Biochemist: A loop aspartate on our target, an LRR domain containing protein, sits between arginines of the starting nanobody. Numbering runs sequentially along each chain.

The target is: MLHIGGQIPTFTRLTDEPLKHIKYLPNSTYIHLYQAYDGEQQHFEEDGFQTLKELLLGKLDGLKVVKIDRGALQLLEEFEVEDCLLMQEIPSNIEQLPSLKSLQIKDMPREFMAGLQPNTGSNYSKIKHITSVAIQ

The starting nanobody is: EVQLVESGGGLVQAGGSLRLSCAASGFDFSYNRMTWYRQAPGKEREWVAAITSSGRTKYADSVKGRFTISRDNSKNTVYLQMNSLKPEDTAVYYCNVRLPNDSYELEDYWGQGTQVTVSS

Structure prediction before any mutation:
Amino acid sequence: MLHIGGQIPTFTRLTDEPLKHIKYLPNSTYIHLYQAYDGEQQHFEEDGFQTLKELLLGKLDGLKVVKIDRGALQLLEEFEVEDCLLMQEIPSNIEQLPSLKSLQIKDMPREFMAGLQPNTGSNYSKIKHITSVAIQ
Amino acid sequence: EVQLVESGGGLVQAGGSLRLSCAASGFDFSYNRMTWYRQAPGKEREWVAAITSSGRTKYADSVKGRFTISRDNSKNTVYLQMNSLKPEDTAVYYCNVRLPNDSYELEDYWGQGTQVTVSS
Repeated sequence: MLHIGGQIPTFTRLTDEPLKHIKYLPNSTYIHLYQAYDGEQQHFEEDGFQTLKELLLGKLDGLKVVKIDRGALQLLEEFEVEDCLLMQEIPSNIEQLPSLKSLQIKDMPREFMAGLQPNTGSNYSKIKHITSVAIQ
Repeated sequence: EVQLVESGGGLVQAGGSLRLSCAASGFDFSYNRMTWYRQAPGKEREWVAAITSSGRTKYADSVKGRFTISRDNSKNTVYLQMNSLKPEDTAVYYCNVRLPNDSYELEDYWGQGTQVTVSS
């Protein structure tokens, strides 16, 4: 169990050492990761990350898939993904996140963006219910 | 501080080849993705190809199969081998790196560019 601070919301910024140490962050309220991971998958395990409200994934050059198990991220309010070169689609279970209010998508690959198009995107139905979606 | 210097552009006939180079300094080259962009007259700058620190590559559909991006970390240099050139490839080619600042906000750095002209 990783704990930083007390009554104040905490966040952890990882260097390039990685998401493989994310198990040390299960009580975090905010996780911002920039250029810190070389692995292909980030896995939010079943019933995990119950305090997390904000997740930002930026410039993770190896990342292809974010896997969200049942019951994970129950309090997540904001998800941002920026400039992940190899990530081709939004997490398949994102529509099941009960608290998600804001989705920010910045500089993602064209394939990723194509999946979110209202007319042709295979993943559009997964985000159409989210209150605030910004795509840049 | 950050410097990117492109070279290797020129005039070539359709079907020809060129190899672009970008010499980099002022940042940790071996840990950073390097990217090529291009800009034709009157058009917006467009993404062409990228190579990660571990050597994984990605290409725009318009150049896939014809262009090859590579890097030499010992020389802090990224290359773009351009084969089967078409008049549509005529543009100024830019080397790019995107670096986090102290607040982990991403900033783009560009070279001066090198002109590639493909004649029919």

Structural biologist: That is target Asp83, beside binder Arg33 and Arg98. All structures and binding effects here are computed, not measured, and may be mistaken.

Biochemist: What would you expect S54K+E105T to do to binding?

Structural biologist: Probably strengthen it, making this the best design so far. The contacts don't explain why. In CDR2, Lys54 only grazes target Asp38, as serine does, and neither residue at CDR3 position 105 makes a lasting contact.

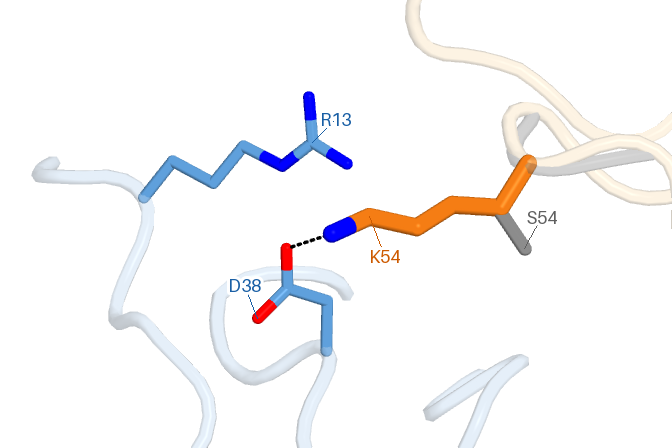
S54K near target Arg13 and Asp38, with the old binder overlaid on the new pose (old side chain gray, new orange, target residues blue). Throughout, dashed lines are the polar contacts of just the one model drawn; the discussion ignores those that don't recur across predictions.

Biochemist: Does adding R98K damage binding?

Structural biologist: It does; predicted binding suffers, so Arg98 stays. This CDR3 arginine forms salt bridges with target Asp83 and Asp107. Lysine bridges only to Asp107, probably because its amine cannot span both carboxylates as the broad guanidinium does.

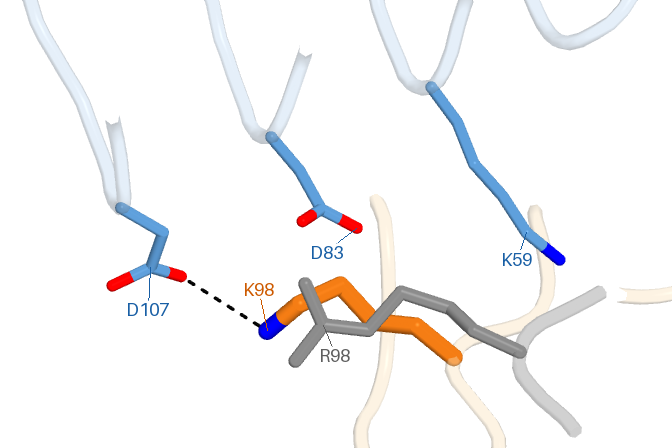
R98K with target Lys59, Asp83 and Asp107.

Biochemist: In the model, does P100N tighten or loosen the complex?

Structural biologist: Neither appreciably, so proline stays. In CDR3, Pro100 brushes target Gln35, while asparagine rests against target Met1 and Tyr34 without evident benefit.

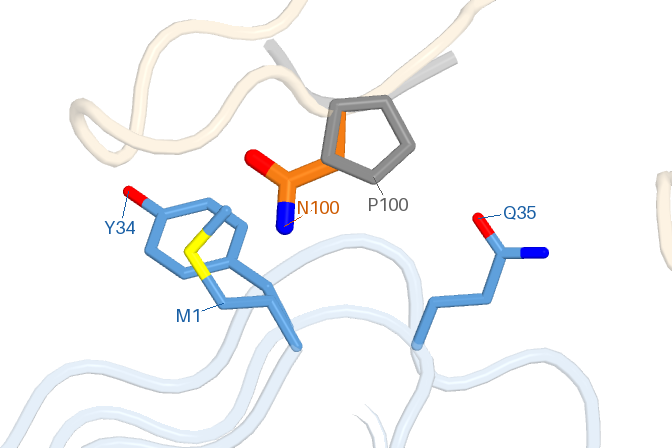
P100N with target Met1, Tyr34 and Gln35.

Biochemist: Is complex formation favoured or disfavoured by R56I?

Structural biologist: Favoured, in the prediction, and the substitution carries forward. Arg56 in CDR2 pairs with target Glu40 but lies near the positive target Lys64. Isoleucine instead nestles against target Leu86. Hydrophobic contact and relief from repulsion plausibly outweigh the lost salt bridge.

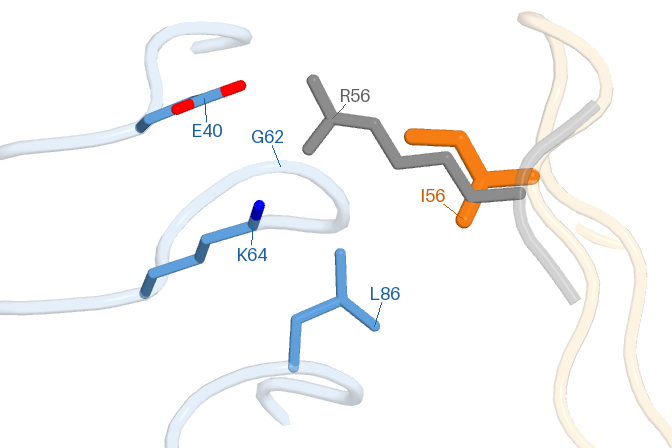
R56I with target Glu40, Lys64 and Leu86.

Biochemist: Is the K54R+R98K mutant a gain, a loss or neutral for binding?

Structural biologist: A predicted loss, so neither is kept. Binder Lys54 now forms a salt bridge with target Asp38; arginine preserves it but approaches the like-charged target Arg13. Binder Lys98 again lacks the bridge to target Asp83. That substitution is unfavourable alone, so the effect of K54R is unclear.

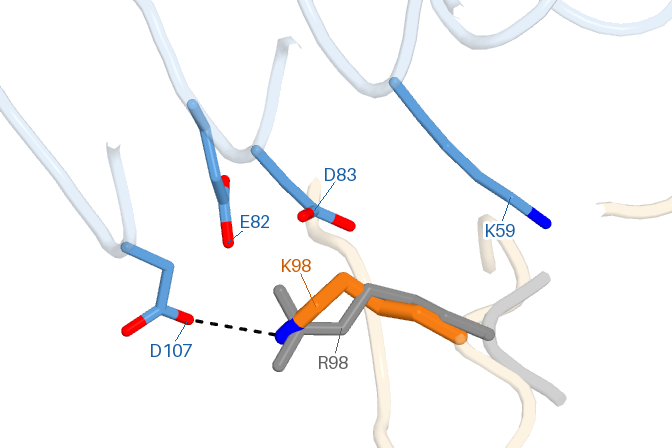
R98K with target Lys59, Glu82, Asp83 and Asp107.

Biochemist: What do you expect P100W+L106K to do to binding?

Structural biologist: Probably weaken it, so both are dropped. Trp100 lies against target Tyr34, as proline does here. Leu106, also in CDR3, contacts target Tyr34, Lys59 and Glu82, whereas lysine keeps only Glu82, adding a salt bridge. That may not repay the lost packing, though the bulky tryptophan could also be responsible.

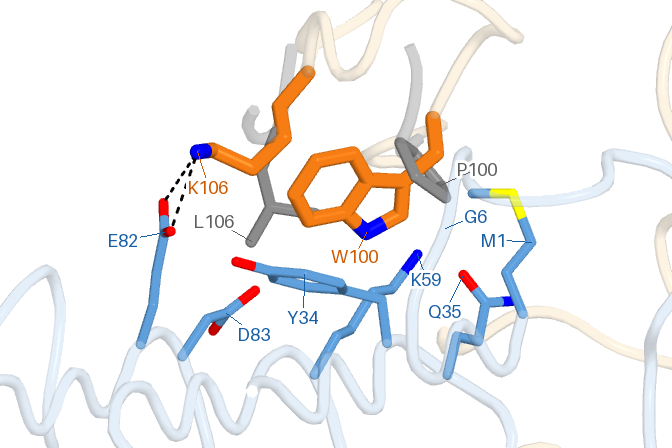
P100W+L106K with target Tyr34, Lys59 and Glu82.

Biochemist: Assess whether D102S+L106S damages binding.

Structural biologist: It doesn't; predicted binding is about stable, and the best design so far stands. Neither residue at CDR3 position 102 engages the target steadily. Ser106 gives up target Lys59 and Glu82 but hydrogen-bonds to target Tyr34, while binder Tyr104 gains a hydrogen bond to target His3. These may offset the lost packing.

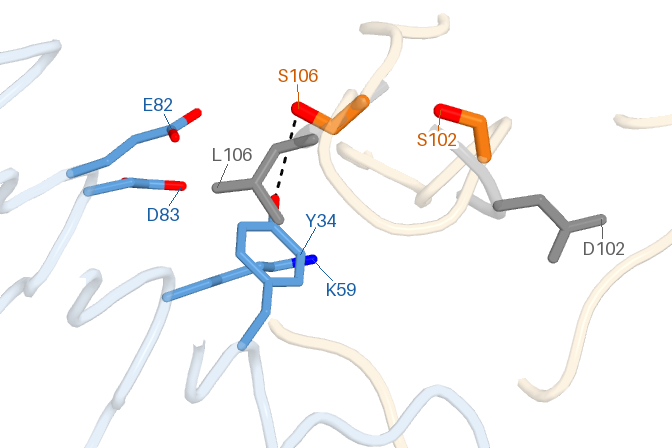
D102S+L106S with target Tyr34, Lys59 and Glu82.

Biochemist: Does G55L tighten or loosen the complex?

Structural biologist: Neither; modelled binding is essentially unchanged, and glycine stays. This CDR2 position has no persistent target contact either way, so the added hydrophobic surface apparently finds no partner.

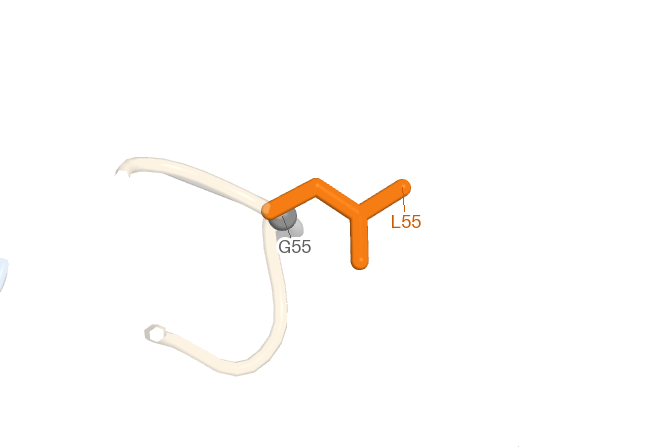
G55L, with no target residue near enough to draw.

Biochemist: Does N32W favour or disfavour complex formation?

Structural biologist: It strongly disfavours it in the model, so Asn32 remains. This CDR1 asparagine hydrogen-bonds to target Gln35 and Lys59. The mutant cannot be placed reliably, but a large indole presumably suits this polar spot poorly.

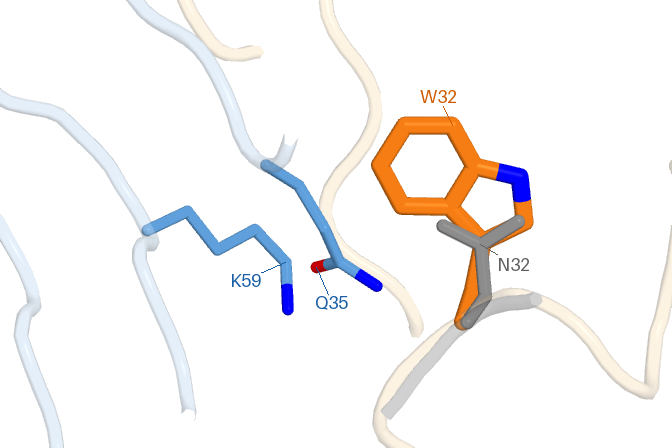
N32W with target Gln35 and Lys59.

Biochemist: How would you label P100L+E107V: gain, loss or neutral?

Structural biologist: A predicted gain, and both join the best design so far. Leu100 keeps proline's contact with target Tyr34 and also reaches target Thr15. CDR3 position 107 has no regular partner before or after. Meanwhile, binder Asn32 loses its hydrogen bond to target Gln35, and binder Leu106 leaves Tyr34. Leucine's longer reach at 100 may help, but neither substitution is isolated.

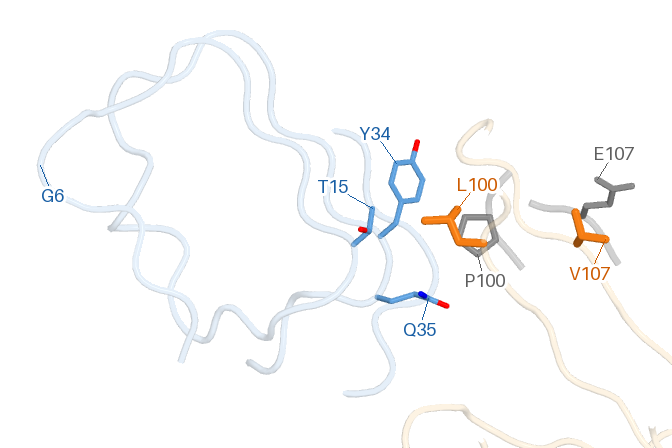
P100L+E107V with target Thr15, Tyr34 and Gln35.

Biochemist: What should I56L+R98Y do to binding, if anything?

Structural biologist: I expect it to weaken binding greatly, so neither is retained. Binder Ile56 sits against target Leu86, and Arg98 bridges target Asp83 and Asp107; the mutant has no dependable pose. Neutral tyrosine cannot form those salt bridges, a likely cause, although leucine's different branching may contribute.

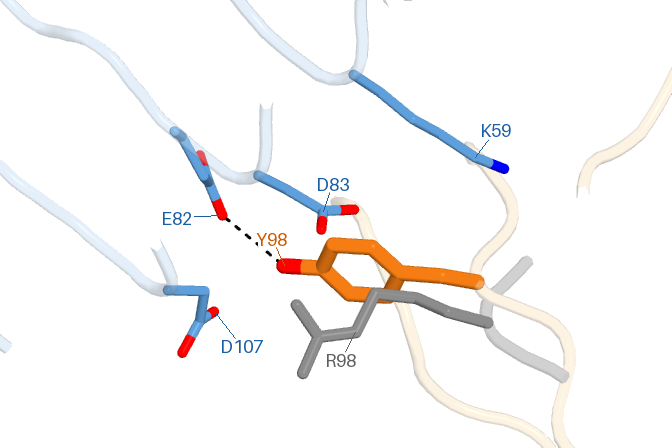
R98Y with target Lys59, Asp83 and Asp107.

Biochemist: Does L99T+Y104F harm binding?

Structural biologist: It does; predicted binding suffers badly, and both CDR3 substitutions are discarded. Leu99 skims target Lys59, whereas threonine hydrogen-bonds to target Gln35. Tyr104 lies against target Arg13 and Thr15, whereas phenylalanine, lacking the hydroxyl, moves to target Met1 and Thr10. Either substitution might be reseating the loop unfavourably.

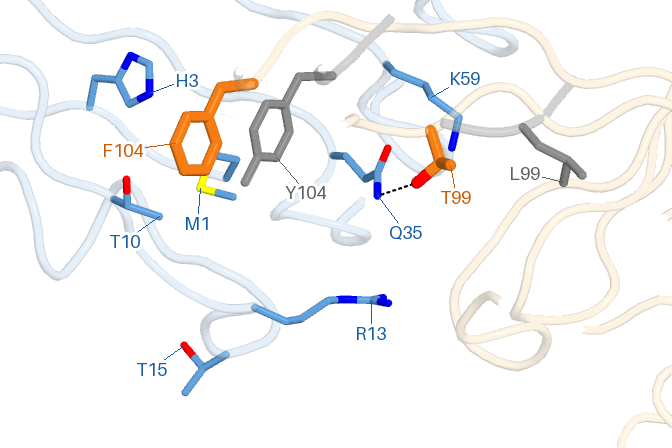
L99T+Y104F with target Met1, Thr10, Arg13, Thr15, Gln35 and Lys59.

Biochemist: Is the modelled complex tighter or looser with Y31R+K58Y?

Structural biologist: Far looser in the model, so neither carries forward. Tyr31 in CDR1 leans on target Asp16 and hydrogen-bonds to the target backbone at Asp16 and Gln35. Lys58 in CDR2 lies along target Leu85, hydrogen-bonds to its backbone and pairs with target Glu111. Losing either set could matter, but the mutant's placement is too uncertain to tell.

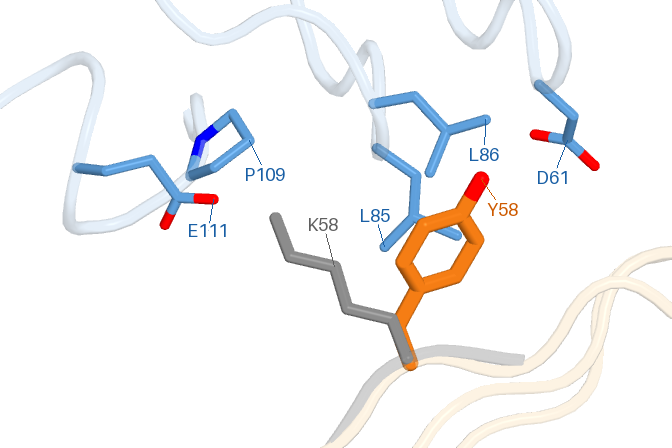
K58Y overlaid on the earlier design's pose, with target Leu85, Leu86 and Glu111.

Biochemist: Is complex formation favoured or disfavoured by A50S+L99F?

Structural biologist: Heavily disfavoured, by prediction, so both are rejected. Ala50 in CDR2 touches target Leu85, and binder Leu99 only just reaches target Lys59. No trustworthy pose emerges for the mutant. A hydroxyl beside Leu85 or a bulky ring disturbing CDR3 could be responsible.

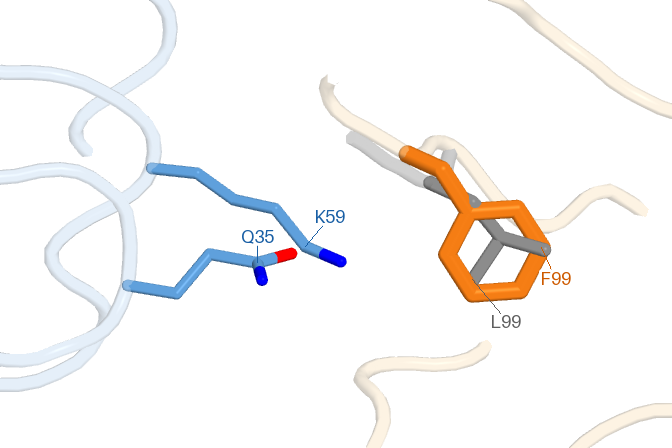
L99F overlaid on the earlier design's pose, with target Gln35 and Lys59.

Biochemist: Is Y31S+K58Y a gain, a loss or neutral?

Structural biologist: A large predicted loss, and neither is kept. Little Ser31 loses tyrosine's contacts. Tyr58 rests against target Leu85 and Leu86 but lacks lysine's hydrogen bond and salt bridge. Binder Arg33 also loses its hydrogen bond to the backbone of target Asp83, and binder Ala50 parts from Leu85. The new packing apparently cannot compensate, though the blame cannot be divided between the substitutions.

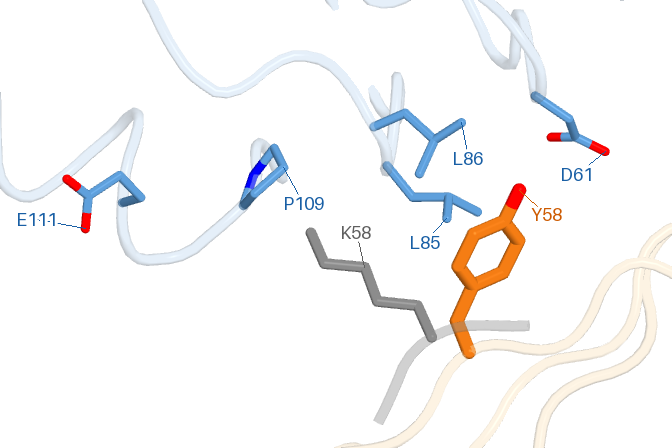
K58Y with target Leu85, Leu86 and Glu111.

Biochemist: Which design is best overall?

Structural biologist: The one carrying S54K+R56I+P100L+E105T+E107V. It is predicted to bind far better than the start, with a confidently modelled interface.

Its sequence is: EVQLVESGGGLVQAGGSLRLSCAASGFDFSYNRMTWYRQAPGKEREWVAAITSKGITKYADSVKGRFTISRDNSKNTVYLQMNSLKPEDTAVYYCNVRLLNDSYTLVDYWGQGTQVTVSS

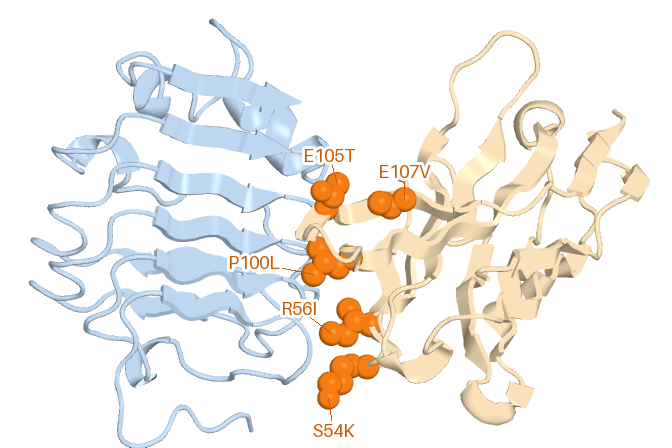
The final complex, target pale blue and binder pale orange, with side chains that differ from the start as orange spheres.

Biochemist: What does this target want from a binder?

Structural biologist: The predictions favour positive side chains facing the target's acidic residues: Arg98 at Asp83 and Asp107, Arg33 at Asp61 and Asp83, Lys54 at Asp38, and Lys58 at Glu111. The binder's own framework Asp61 pairs with target Arg110, though, like Arg33, it is never varied.

They also favour aliphatic packing, with binder Ala50 on target Leu85, Ile56 on Leu86, Leu100 on Thr15 and Tyr34, and Leu106 on Lys59 and Glu82, although serine appears tolerable at 106. Binder Tyr31 and Asn32 supply hydrogen bonds, and Tyr104 covers target Arg13 and Thr15.

On the binder, they argue against lysine at 98, tryptophan at 32 and arginine at 56. Changes at 31, 50, 58, 99 and 104 also look risky, though that evidence comes only from paired substitutions.